# Antibody design against a C-type lysozyme inhibitor domain

The target is a Bacteroidota protein containing a C-type lysozyme inhibitor domain. Its site combines strands with loops rich in lysine and asparagine.

Target sequence: MKKTLFSTLFFAISTISLAQMVGNDKTKHGCITSAGYTYSFIKKDCIKVFEQEIKLLSVKDETSFQKQTCIIFSKNNKKAEVFLDSIEGTVLTRTGKKGNYTWKNGDITVGKNTGYYIKKGDNIIYSQ

Starting antibody Fv: VH: EVQLVESGGGLVQPGGSLRLSCAASGFTFSSYWMHWVRQAPGKGLEWVASIDDDGYFKSYADSVKGRFTISADTSKNTAYLQMNSLRAEDTAVYYCARGLSDDDPFVFAYWGQGTLVTVSS VL: DIQMTQSPSSLSASVGDRVTITCRASQSIDNELAWYQQKPGKAPKLLIYSTTTLQSGVPSRFSGSRSGTDFTLTISSLQPEDFATYYCQQSYGSIDPELTFGQGTKVEIK

This is the structural model for those sequences.
């Protein structure tokens, strides 16, 4: 019978630790993620995804829920930045030939057909 | 020393065409964006067109879309503005400009002396 | 379409005066604003880019600042050679930006 009390106390300690973590919502870049800010390396500032010029939605699947991200291009278009987590952007480097450019970093690719898309490996994960 | 020299301005009738040239020297032409900015007599500055360092991205002000074409010839270190279907409101001094840097292409750090285009009957 | 509203359209000031010129953007443009000086019969000259960065060779009496969508060019102690028209220019956006200038501010020396 006394083991049930110990499990309850351990659960309460876990909830306190989670509440502590939520109370410190600034990132290493000083962005307040609970207010919707994430860090852009290209802009060198905290940004909100929904305020950006180029916005994309996650590809619809079995969930009824779509996520939003954006693409930020460097002024010369030789870098692209995508936001795949709430902390900071992922910067991609332009590759390919004139008229057939893509931007890549590892298995992440940005390209354009009718609209912009983001691939992970061979799979489109976000599109316009 | 960065130098930009515009040429090809003159008097042309409405509906006519004219080709402006911007001869560039003192920098690696293929590493910078080139721009055209115009100024009507007694008026302010108006951006006209931009072309990227490899000639792929081109952009135009709404007032000139479909009538003007920006281009570049890296073998001649020259940017061009082909102006068709000219109108009286296109009368201006036309400046070419170079971007500040590869990373800041839309900051116009270097300007030519300008060439006057007059569209009049 | 981002409009840049520049004020005043003209001003007169004495040598040594502090002069301020304001540009208001119709929307957020981050820090993507440049200031140009143009003397009569001459091409424009870049003074400031990225809101606050002085171009090489520009005297330190010129400075730029921002409050929200309001951008200010300040000349801390006006000199006779500062008689000119001043333009702001925005370059906001990442693809196919539409670059716009303010209408200009003519600064006359008393």

HC and LC mark the antibody's heavy and light chains, each numbered sequentially. Residues without a prefix belong to the target. Nothing here is measured: all structures and effects on binding are model predictions. Each variant is compared with the baseline, the best design so far.

## 1. HC D54L

What happens when leucine replaces this CDR-H2 aspartate?

The mutation is predicted to be advantageous and enters the baseline. The aspartate forms a salt bridge with R94 and hydrogen bonds with K98 and Y101, whereas leucine simply packs on Y101. Neighbors may compensate: HC D53 switches its salt bridge from K78 to R94, and HC D52 gains a hydrogen bond to Y101.

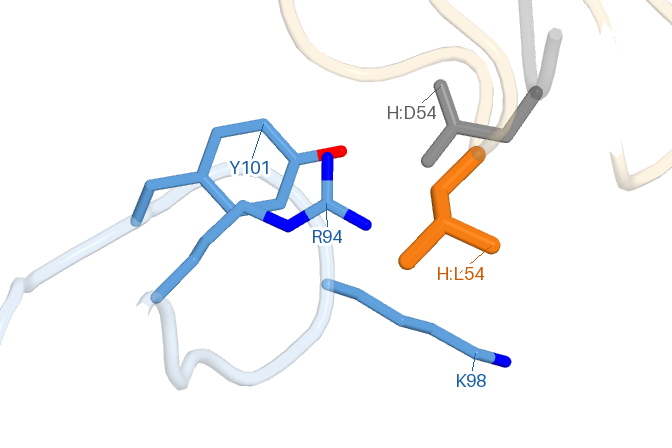
HC D54L near R94, K98 and Y101, with the old side chain gray, the new one orange and target residues blue. In every panel, a dashed line is a polar contact in that particular model; the text follows the consensus of the predictions, so the two can differ.

## 2. HC L54S, HC Y56W and LC S94Y

How do two CDR-H2 mutations combine with one in CDR-L3?

The combination is predicted to be severely damaging. In the baseline, HC L54 packs on Y101, HC Y56 lies against K97, K98, G99 and Y101, and LC S94 makes a backbone hydrogen bond with E53. The variant has no reliable pose, and no single mutation can be blamed.

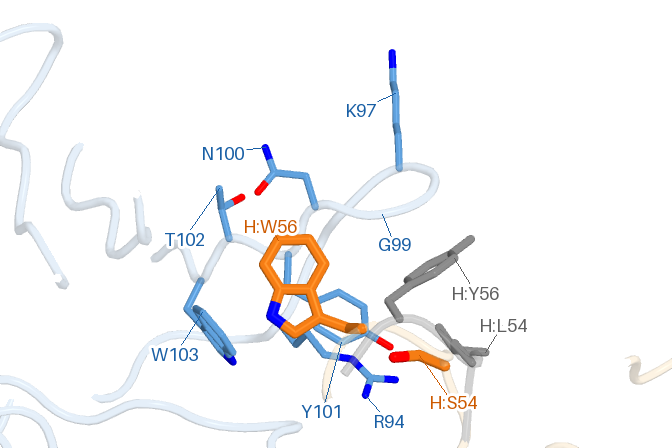
HC Y56W and HC L54S overlaid on the earlier pose, near R94, K97 and Y101.

## 3. HC D103K

What does reversing this CDR-H3 charge do?

The reversal is predicted to be highly damaging. The aspartate only grazes K75 and N76, yet with lysine the model cannot place the antibody confidently. Repulsion from the lysine-rich target loop may contribute.

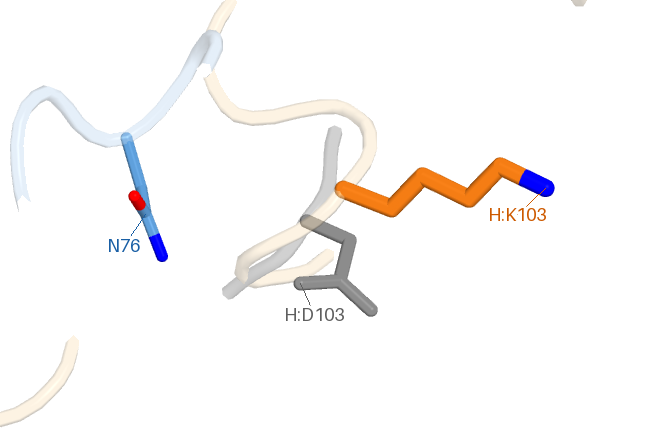
HC D103K beside N76.

## 4. HC D102T

How does threonine fare at the neighboring CDR-H3 position?

It is predicted to be strongly damaging. The aspartate's salt bridge with K78 disappears, and threonine offers only a backbone hydrogen bond with N76. A neutral hydroxyl is probably a poor substitute for that charge pairing.

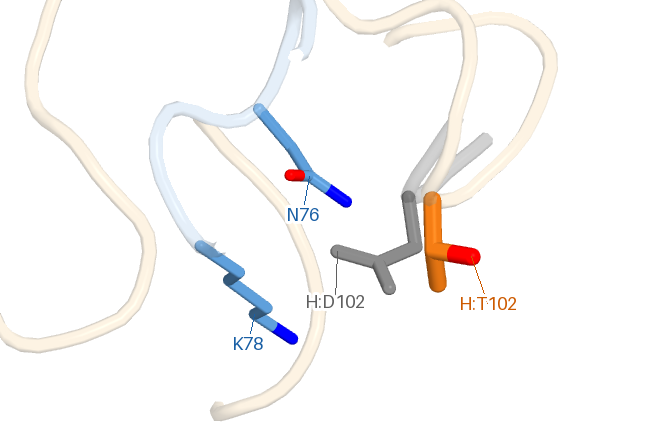
HC D102T with N76 and K78.

## 5. HC D52R, HC Y56R and LC S94R

What follows from placing three arginines across CDR-H2 and CDR-L3?

Together they are predicted to be very damaging. They replace HC D52, which hydrogen-bonds to N77 and Y101, along with HC Y56 and LC S94, and no dependable pose emerges. Bulk or positive charge near the target's lysines could be responsible, but the three effects cannot be separated.

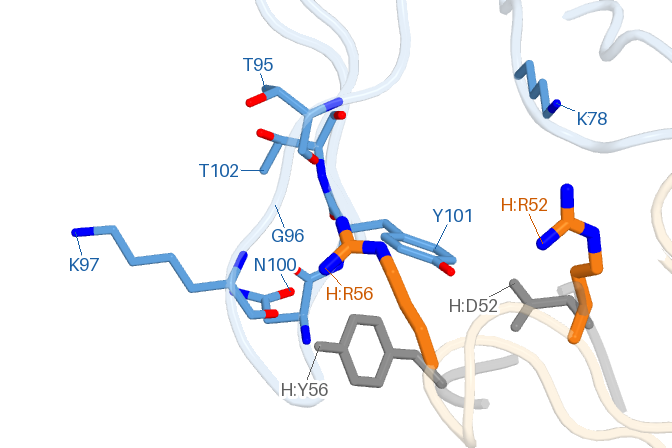
HC Y56R and HC D52R superimposed on the earlier pose, near K78, K97 and Y101.

## 6. HC F106A

What is the effect of trimming this CDR-H3 ring to a methyl group?

Trimming is predicted to be damaging. Phenylalanine packs on K75, while alanine makes no lasting target contact. The ring likely covers the hydrocarbon part of the lysine, and new CDR-H2 contacts with N100 and Y101 apparently do not make up the loss.

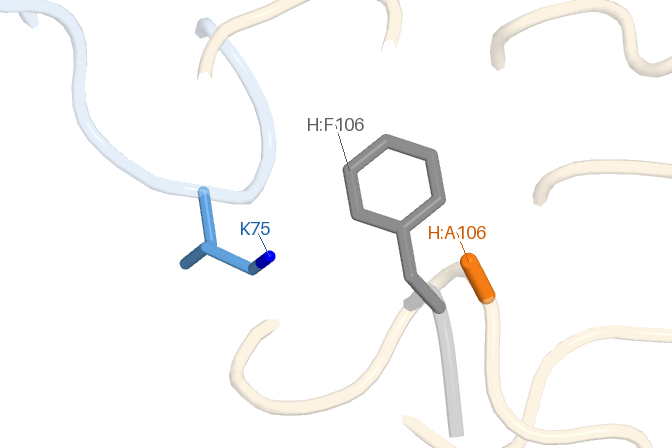
HC F106A next to K75.

## 7. LC S94K

How does this CDR-L3 position respond to lysine alone?

The mutation is predicted to be severely damaging. Serine makes a backbone hydrogen bond with E53, an acid that might seem to invite lysine, yet the variant finds no convincing pose. Limited room is one possible reason, consistent with the variants carrying tyrosine or arginine here.

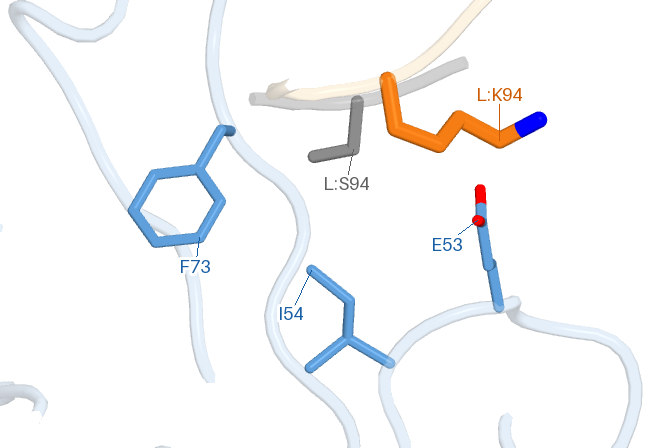
LC S94K near E53, I54 and F73.

## 8. HC D103T

What if this CDR-H3 aspartate becomes small and neutral?

Threonine is predicted to be highly damaging, again leaving the pose uncertain. Added positive charge therefore cannot be the whole story at this position. The faint contacts with K75 and N76 explain little; the aspartate may supply long-range attraction or shape its own loop.

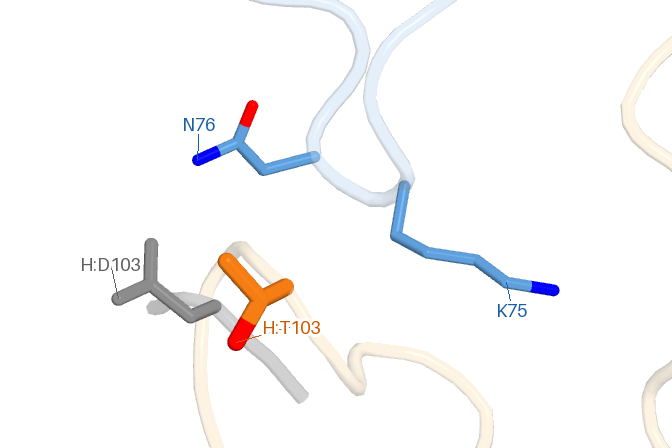
HC D103T laid over the earlier pose, beside K75 and N76.

## 9. LC D30R

What comes of a charge reversal in CDR-L1?

This reversal is predicted to be advantageous and joins HC D54L in the baseline. The aspartate's starting salt bridge with K43 has by now faded to a marginal contact. Arginine forms one with D45 instead, suggesting that its length and charge suit this acidic spot.

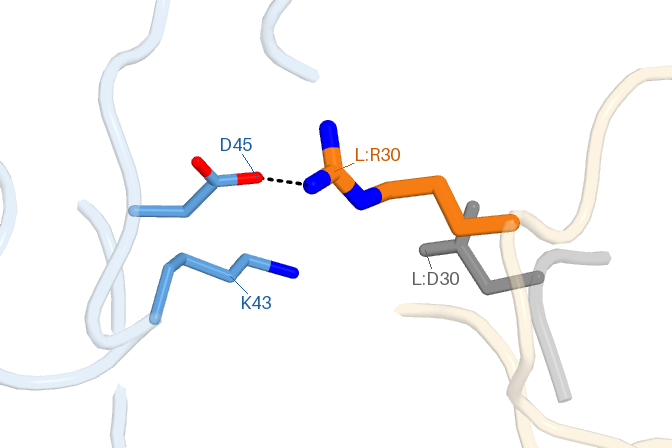
LC D30R with K43 and D45.

## 10. HC D52S, HC L54D and LC E98I

What happens when HC position 54 reverts alongside mutations in CDR-H2 and CDR-L3?

The set is predicted to be damaging. HC S52 lacks the aspartate's hydrogen bonds to N77 and Y101. HC D54 trades leucine's packing on R94 and Y101 for hydrogen bonds with K98 and Y101, and HC D53 loses its bridge to R94. Neither residue at LC position 98 steadily touches the target. The lost polar contacts may matter, but no mutation is isolated.

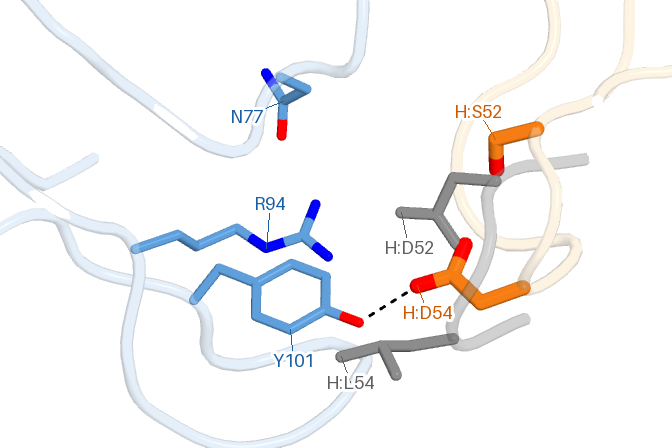
HC L54D and HC D52S near N77, R94 and Y101.

## 11. LC E98W

How does tryptophan compare with this CDR-L3 glutamate?

It is predicted to be tolerated, with essentially no change, so the baseline stays. Neither side chain holds a contact with the target, which may explain why so large a chemical difference matters so little.

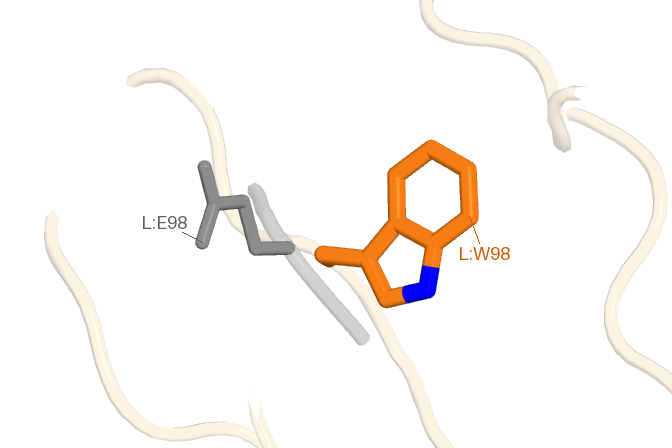
LC E98W, with no target residue close enough to show.

## 12. HC W33Q, HC L54D and LC E98W

What results when a CDR-H1 glutamine accompanies the reversion and the CDR-L3 tryptophan?

The trio is predicted to be advantageous, and all three mutations are carried forward. The pose shifts. HC W33 packs on N76 and N77 and hydrogen-bonds to the N76 backbone, whereas the slimmer glutamine bonds to the K75 backbone. HC D54 regains its bonds with K98 and Y101, and LC W98 now packs on S74 and K75.

HC F57 also settles against N77, Y101 and W103, while HC D52 loses its contacts with N77 and Y101. The benefit may lie in this rearrangement and cannot be assigned to one mutation.

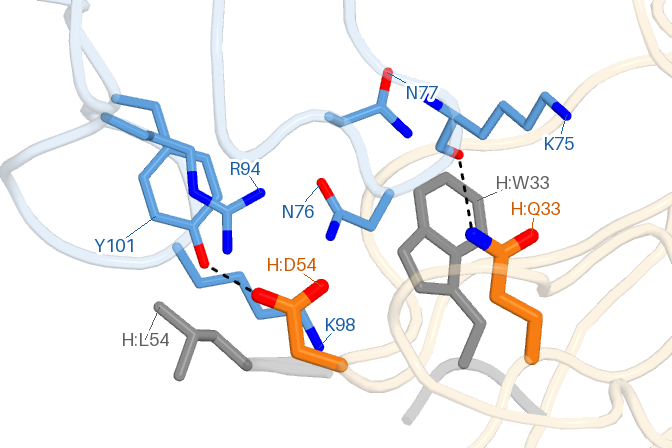
HC L54D and HC W33Q with K75, N76, N77, R94, K98 and Y101.

## 13. LC Y92T

What does exchanging this CDR-L3 tyrosine for threonine do?

The exchange is predicted to be strongly damaging. Tyrosine packs on and hydrogen-bonds with both K43 and D45, the K43 bond involving backbone. Threonine merely brushes K75, probably being too short to do the same job. LC S91 and LC W98 also lose contacts with K75.

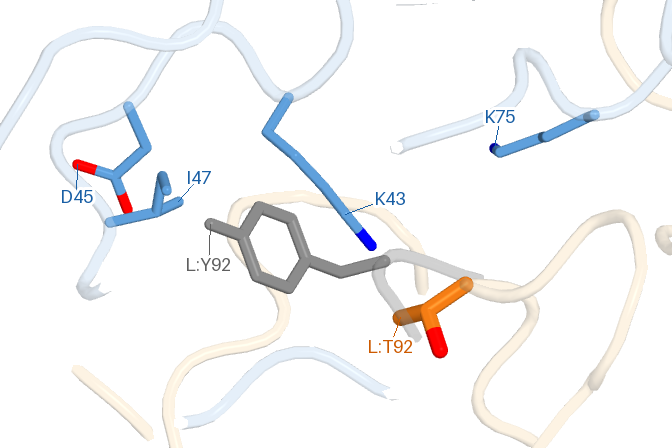
LC Y92T near K43, D45, I47 and K75.

## 14. HC Y56S

What does exchanging this CDR-H2 tyrosine for serine do?

Serine is predicted to be tolerated, leaving the result about level and the baseline unchanged. Tyrosine packs on K98, G99 and Y101, while serine keeps only Y101. The ring's extra contacts seem to add little in this pose.

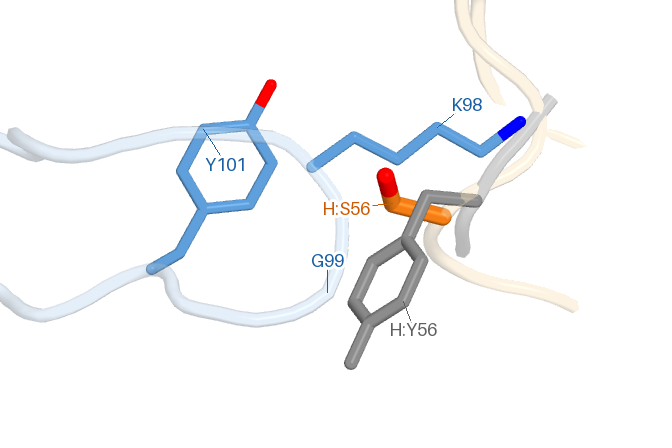
HC Y56S with K98, G99 and Y101.

## The best design

Variant 12 is the best overall and is predicted to be far better than the start, though its modelled interface is only moderately confident. It carries HC W33Q, LC D30R and LC E98W, with HC D54 restored.

Final sequence: VH: EVQLVESGGGLVQPGGSLRLSCAASGFTFSSYQMHWVRQAPGKGLEWVASIDDDGYFKSYADSVKGRFTISADTSKNTAYLQMNSLRAEDTAVYYCARGLSDDDPFVFAYWGQGTLVTVSS VL: DIQMTQSPSSLSASVGDRVTITCRASQSIRNELAWYQQKPGKAPKLLIYSTTTLQSGVPSRFSGSRSGTDFTLTISSLQPEDFATYYCQQSYGSIDPWLTFGQGTKVEIK

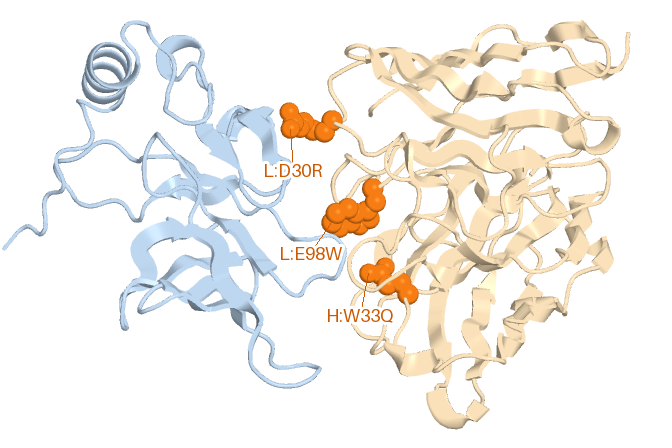
The final complex, with the target pale blue, the antibody pale orange and side chains that differ from the start as orange spheres.

## What this target wants

The predictions favor surrounding the loop from S74 to K78 with acids, rings and hydrogen-bonding groups. HC D102 pairs with K78, HC F106 packs on K75, and HC D103 matters despite its scant contacts. HC D53 and LC E32 add salt bridges, though neither is mutated here. HC Q33 and LC W98 also meet this loop, but are favored only as part of a combination.

Around K43 and D45, the predictions favor tyrosine at LC position 92 and arginine at LC position 30, which in the final pose packs on D45 and hydrogen-bonds to the K44 backbone. The Y101 side looks more forgiving: HC position 54 takes leucine or aspartate depending on context, and HC position 56 accepts serine.

The models argue against removing either of the two CDR-H3 aspartates tested, shrinking HC F106 or LC Y92, or placing lysine, and possibly any large side chain, at LC position 94.